# Designing a Minibinder for the Toxin YoeB

Target, the toxin YoeB: MKRFLFSLKFVRKLRDIKHKNKDLGESIRKQLKLFKANPKHQSLRLHKLRGNLKDVWSISVNKSFRLLYTENAGSYYFFDLGFHSEIYER

Starting binder: QSKDADKIVKILMQLMAQAFFGLSEEDSKPDIEKLEKLSKKNGLDPEVLQALQLAFDGQEENESFKELKKEHPKSFKFFFKRIEDVDKKDKAKE

The two are predicted to dock like this:
Amino acid sequence: MKRFLFSLKFVRKLRDIKHKNKDLGESIRKQLKLFKANPKHQSLRLHKLRGNLKDVWSISVNKSFRLLYTENAGSYYFFDLGFHSEIYER
Amino acid sequence: QSKDADKIVKILMQLMAQAFFGLSEEDSKPDIEKLEKLSKKNGLDPEVLQALQLAFDGQEENESFKELKKEHPKSFKFFFKRIEDVDKKDKAKE
Repeated sequence: MKRFLFSLKFVRKLRDIKHKNKDLGESIRKQLKLFKANPKHQSLRLHKLRGNLKDVWSISVNKSFRLLYTENAGSYYFFDLGFHSEIYER
Repeated sequence: QSKDADKIVKILMQLMAQAFFGLSEEDSKPDIEKLEKLSKKNGLDPEVLQALQLAFDGQEENESFKELKKEHPKSFKFFFKRIEDVDKKDKAKE
């Protein structure tokens, strides 16, 4: 079973969301729990991003909000989250 | 010494995310062990760690939190500043 690791940026954004947008925070919680239980679940819309991002994967929380992670042999490293337009324009 | 404070803050943030997502105690065990070692090395009061967790959970109105903040004003100021500094350094890497 792989470990779940989170970057400081991810945790900072998550903390802000928990305080400012309770419903979104719960949606994020739900989707990551679903990912742990069944990473093949269709609602995750799991897909690999392209370009210079080193095997970055995207999890859908809703139509416009995403979690980003990379996968190693022993861990999932969640390094960012946000609205689609904000995280892909970087 | 300030590097240890930054490591402690980073571990606390990791543990808070793991708790939010309901991850198992097995998933958190390595981080808990690191936190205990660093806290012992640096003489960190366990009550300060508990109070930091309450603040992260948004429980600043909790009577235990208010009391701990009063009893450890320098430690609270130090760790909240370190959290801000760690966030600032991390943003600079973006």

All structures and binding outcomes here are predictions from computed models, not measurements.

## 1. K10R and F21N

K10R with F21N likely gives a far poorer binder than the starting design, our current lead. In the binder's first helix, Arg10 touches target Leu8 just as lysine does. Phe21 fills a hydrophobic patch made by target Phe6, Phe10, Leu14, Ile28, Arg29 and Leu32, whereas the small, polar Asn21 reaches only Leu32. Vacating that patch is the probable cost.

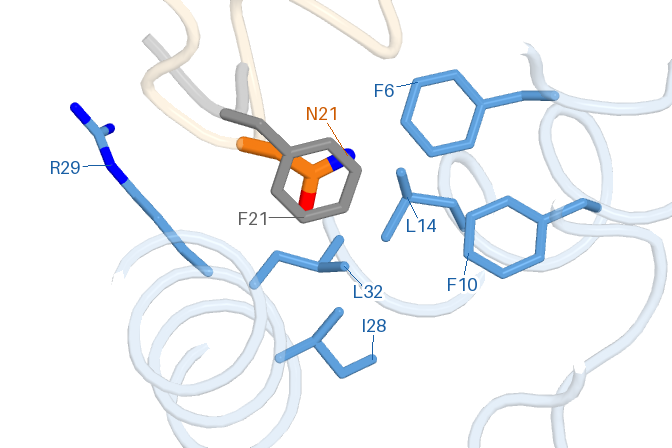
F21N beside target Phe6, Phe10, Leu14, Ile28, Arg29 and Leu32, with the old side chain gray, the new one orange and target residues blue. Throughout, dashed lines are the polar contacts of just the one model drawn; the text follows the consensus of the predictions, so the two can differ.

## 2. Q59D and K88A

The Q59D, K88A mutant is predicted to bind about as well as the current lead. Neither loop position 59 nor position 88 in the fifth helix makes lasting contact with YoeB, before or after. The lead stays.

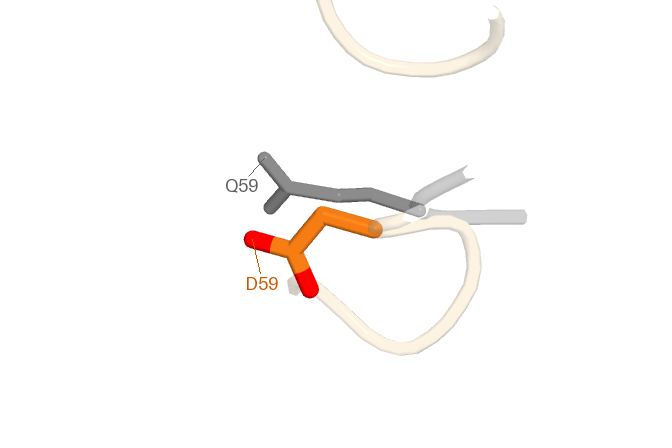
Q59D, with the old binder overlaid on the new pose and no target residue near enough to draw.

## 3. Q18D and S24Q

With Q18D and S24Q, modelled binding is little different from the lead's, so neither is kept. Binder Gln18 hydrogen-bonds to the backbone of target Phe4 and touches Phe6; Asp18 instead pairs with target Arg3. That may offset the losses, which include binder Asp27's salt bridge to target Lys36. Loop position 24 only grazes Lys36 either way.

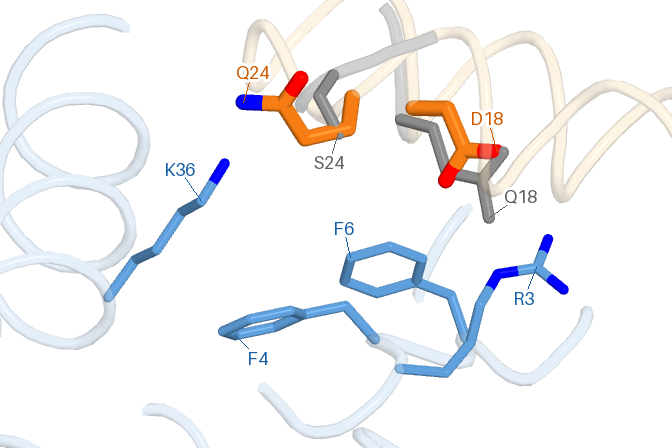
Q18D and S24Q near target Arg3, Phe4, Phe6 and Lys36.

## 4. F21Y and F56A

Next to the lead, the F21Y, F56A mutant is expected to bind worse. Tyr21 keeps part of the hydrophobic patch but loses target Phe6 and Phe10, suggesting that its hydroxyl fits poorly there. Position 56, in the third helix, only brushes target Arg15, though shrinking it could also contribute.

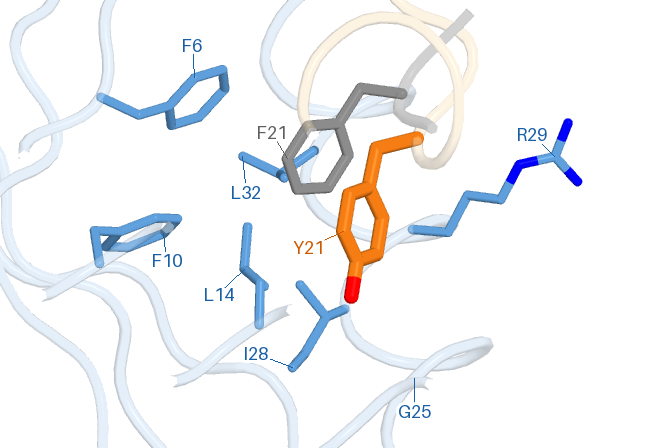
F21Y among target Phe6, Phe10, Leu14, Ile28, Arg29 and Leu32.

## 5. F20L and F56Q

Following F20L and F56Q, predicted binding is reduced. Binder Phe20 lies across target Leu14, Lys18, Gly25 and Arg29, with a backbone hydrogen bond to Arg29. Leu20 retains only Leu14, so a broad ring seems to suit this surface. Gln56 remains marginal to the interface, but losing Phe56 again complicates the reading.

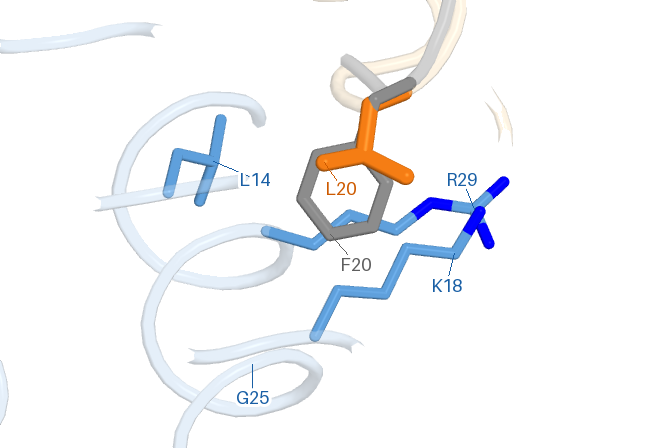
F20L against target Leu14, Lys18, Gly25 and Arg29.

## 6. L23F and D87E

L23F with D87E likely gives a better binder, and this mutant becomes the current lead. Loop residue Phe23 meets target Phe4, Phe6 and Lys36, as leucine does. In the fifth helix, Glu87 keeps the salt bridge to target Arg15 but leaves Arg12. A larger ring or a longer acid may fit more comfortably, although the contacts show no clear gain.

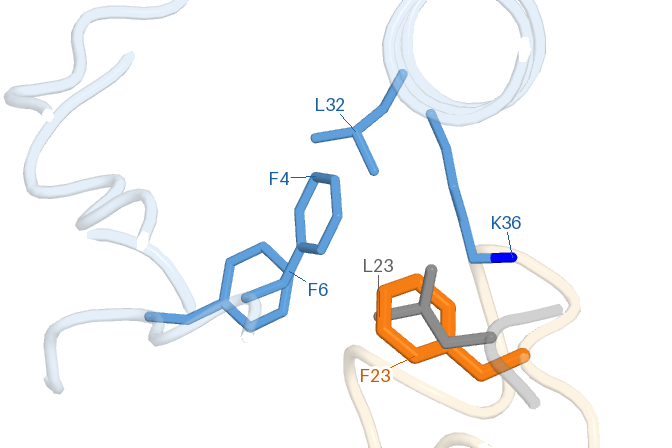
L23F beside target Phe4, Phe6, Leu32 and Lys36.

## 7. D90L and K91Y

The D90L, K91Y mutant is predicted to be a worse binder than the new lead. Binder Asp90 hydrogen-bonds to the backbone of target Lys9 and forms a salt bridge with Arg12; Leu90 merely rests against Leu8 and Lys9. Tyr91 replaces a like-charge encounter with target Arg12 by a hydrogen bond, apparently without compensating.

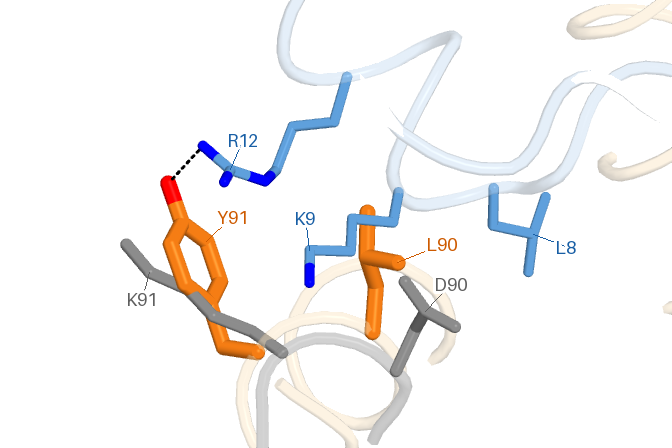
D90L and K91Y near target Leu8, Lys9 and Arg12.

## 8. M13K and M16F

With M13K and M16F, the modelled binder is far weaker. Lys13 keeps methionine's contacts with target Leu8 and Val11 and adds a hydrogen bond to the Phe6 backbone. Phe16 presses on target Val11, Leu14 and Arg15, where Met16 makes only glancing contact. Yet the pose shifts and binder Gln14 loses its hold on target Phe6. Charge and bulk here may displace the first helix.

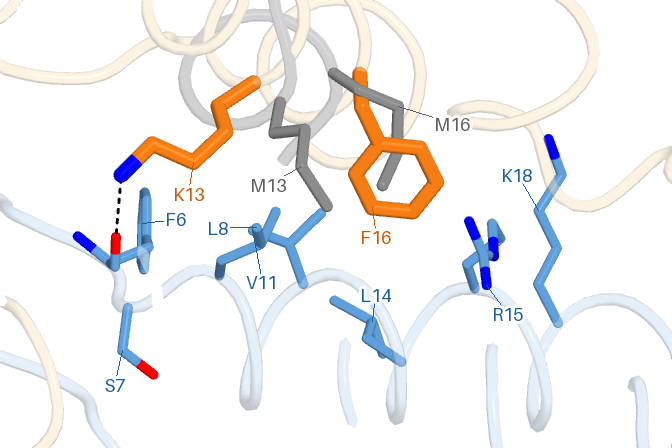
M13K and M16F near target Phe6, Leu8, Val11, Leu14 and Arg15.

## 9. Q14W and K91E

Next to the lead, the Q14W, K91E mutant is expected to bind far worse. Binder Gln14 hydrogen-bonds to the backbone of target Phe6, while Trp14 scarcely reaches that residue, and binder Phe21 loses target Ile28 and Arg29. Glu91 gains a salt bridge with target Arg12, so the bulky tryptophan is the likelier cause.

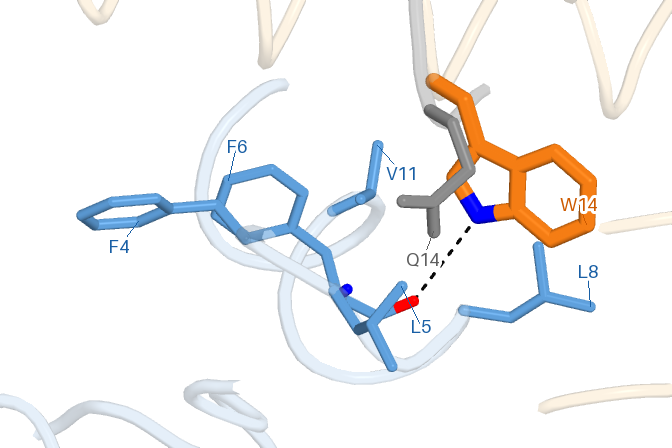
Q14W alongside target Phe4, Leu5, Phe6, Leu8 and Val11.

## 10. D27G and V86T

Following D27G and V86T, predicted binding falls. Gly27 removes the salt bridge to target Lys36 and may loosen the binder's second helix. Thr86 sits closer against target Leu8 than valine does, but brings a hydroxyl to a nonpolar neighbour. Either swap could be responsible.

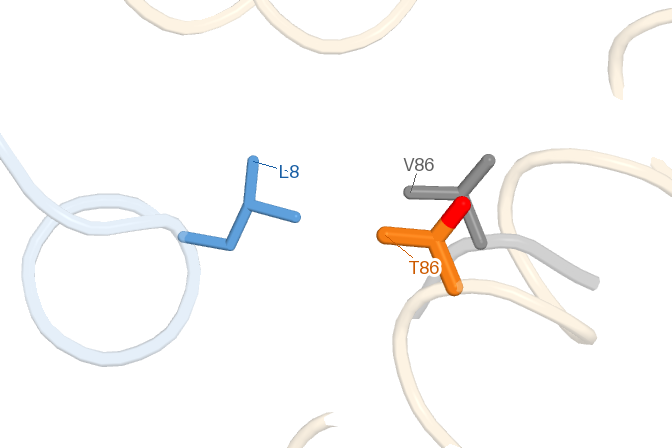
V86T next to target Leu8.

## 11. K10R and D90S

K10R with D90S is likely on par with the lead, which stays. Arg10 again preserves contact with target Leu8, strengthening the case against F21N in mutant 1. Ser90 also touches Leu8 but gives up the bonds to target Lys9 and Arg12, so those bonds appear dispensable.

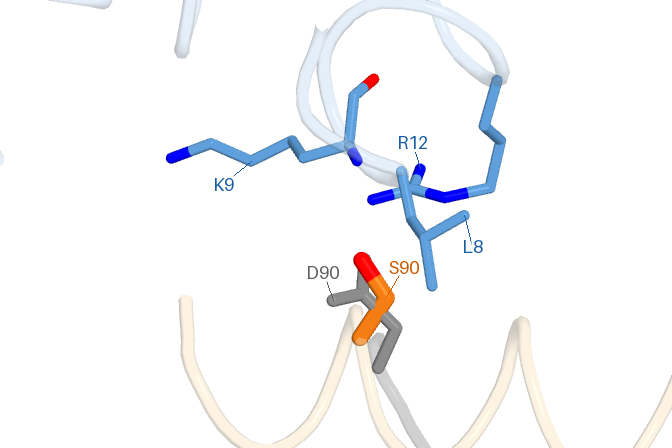
D90S near target Leu8, Lys9 and Arg12.

## 12. F23L and K91R

The F23L, K91R mutant is predicted to bind about as well as the lead and is not adopted. Leu23 covers the same target residues as phenylalanine, and binder Gln18 regains its hydrogen bond to target Phe4. Arg91, like lysine, sits near the positive target Arg12. This weakens any claim that Phe23 alone explains mutant 6.

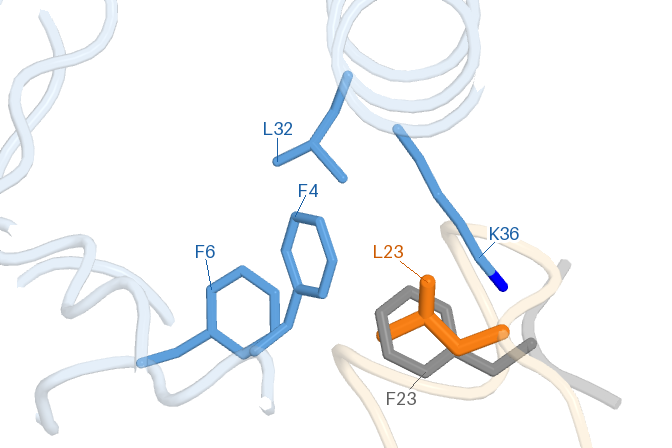
F23L beside target Phe4, Phe6, Leu32 and Lys36.

## 13. D90V and E94Y

With D90V and E94Y, the modelled binder is weaker than the lead. Val90 touches target Leu8 and Lys9 without polar bonds, and the terminal Tyr94 only skims Lys9. Both salt bridges from these positions to target Arg12 disappear. Since serine is tolerated at 90, the cost may lie in a hydrophobic side chain there, or in losing both acids together.

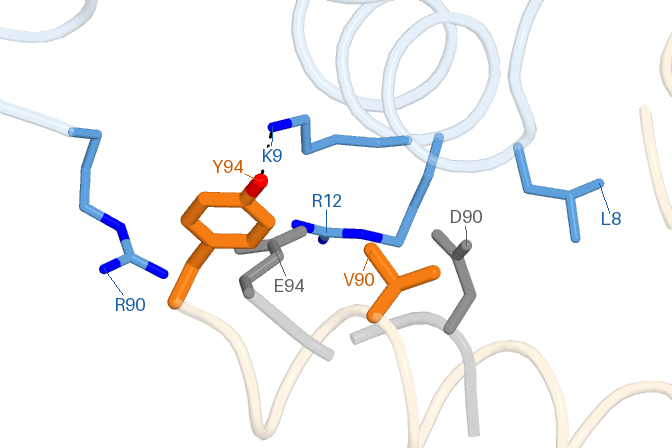
D90V and E94Y near target Leu8, Lys9 and Arg12.

## 14. M13A and K93W

Next to the lead, the M13A, K93W mutant is expected to bind better, and it becomes the current lead. Ala13 still touches target Leu8 and Val11. Binder Gln14 gains a hydrogen bond to the target Phe4 backbone, Met16 settles against target Val11, and Glu87 moves its salt bridge from target Arg15 to Arg12. A small residue at 13 may let the helix seat more closely. Position 93 makes no lasting target contact with either side chain, though an indirect effect remains possible.

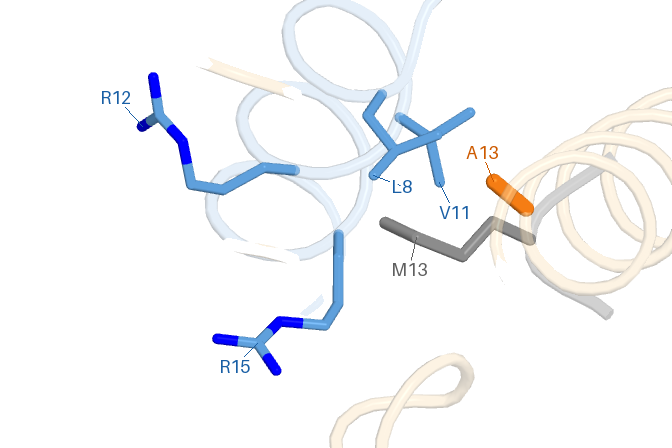
M13A near target Leu8, Val11, Arg12 and Arg15.

## 15. A13Q and E87L

Following A13Q and E87L, predicted binding is greatly reduced. Gln13 still meets target Leu8 and Val11, but the pose shifts, undoing binder Gln14's bond to target Phe4 and Met16's contacts with target Val11 and Arg15. Leu87 cannot form the salt bridge to target Arg12. Both crowding and lost charge are plausible causes.

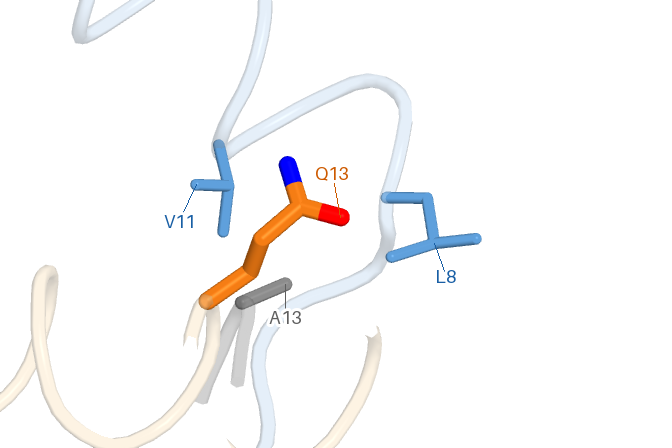
A13Q against target Leu8 and Val11.

## 16. A13P and E87Y

A13P with E87Y likely gives a far poorer binder than the lead. Pro13 retains target Leu8 and Val11, but proline lacks the backbone NH that a helix needs, and binder Gln14 again loses its bond to target Phe4. Tyr87 lies against target Leu8 and Arg12 without a salt bridge. The two effects cannot be separated.

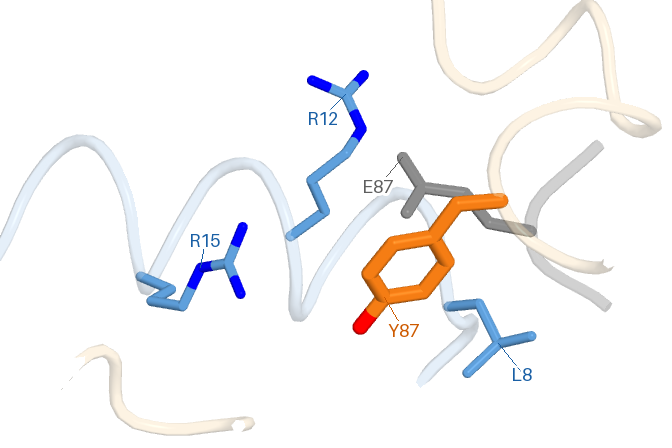
E87Y near target Leu8, Arg12 and Arg15, with the old binder overlaid on the new pose.

## What YoeB wants from a binder

The best design is mutant 14, which carries M13A, L23F, D87E and K93W and is predicted to bind far better than the start.

Final binder: QSKDADKIVKILAQLMAQAFFGFSEEDSKPDIEKLEKLSKKNGLDPEVLQALQLAFDGQEENESFKELKKEHPKSFKFFFKRIEDVEKKDKAWE

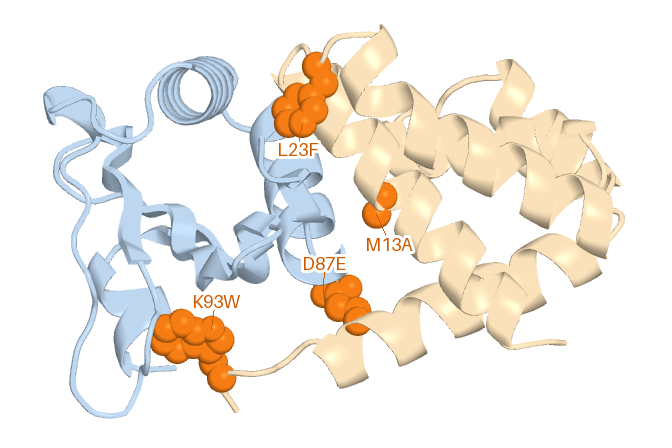
The whole final complex, with the target pale blue, the binder pale orange and side chains that differ from the start as orange spheres.

The predictions favor an interface carried by the binder's first helix. They favor phenylalanine at 20 and 21 to cover the target surface around Phe6, Leu14 and Arg29, followed by phenylalanine or leucine at 23. Position 13 does best with a small, helix-compatible residue facing target Leu8 and Val11, and position 14 with a glutamine that can hydrogen-bond to the target's strand backbone.

Around this core, the models favor acids facing the target's positive charges, notably Glu87 near Arg12 and perhaps Asp27 near Lys36. Position 90 accepts aspartate or serine. They disfavor smaller or more polar replacements at 20 and 21, lysine, glutamine or proline at 13, large rings at 14 or 16, and hydrophobic residues at 87 or 90. Because the swaps come in pairs, each of these single-position preferences remains an inference.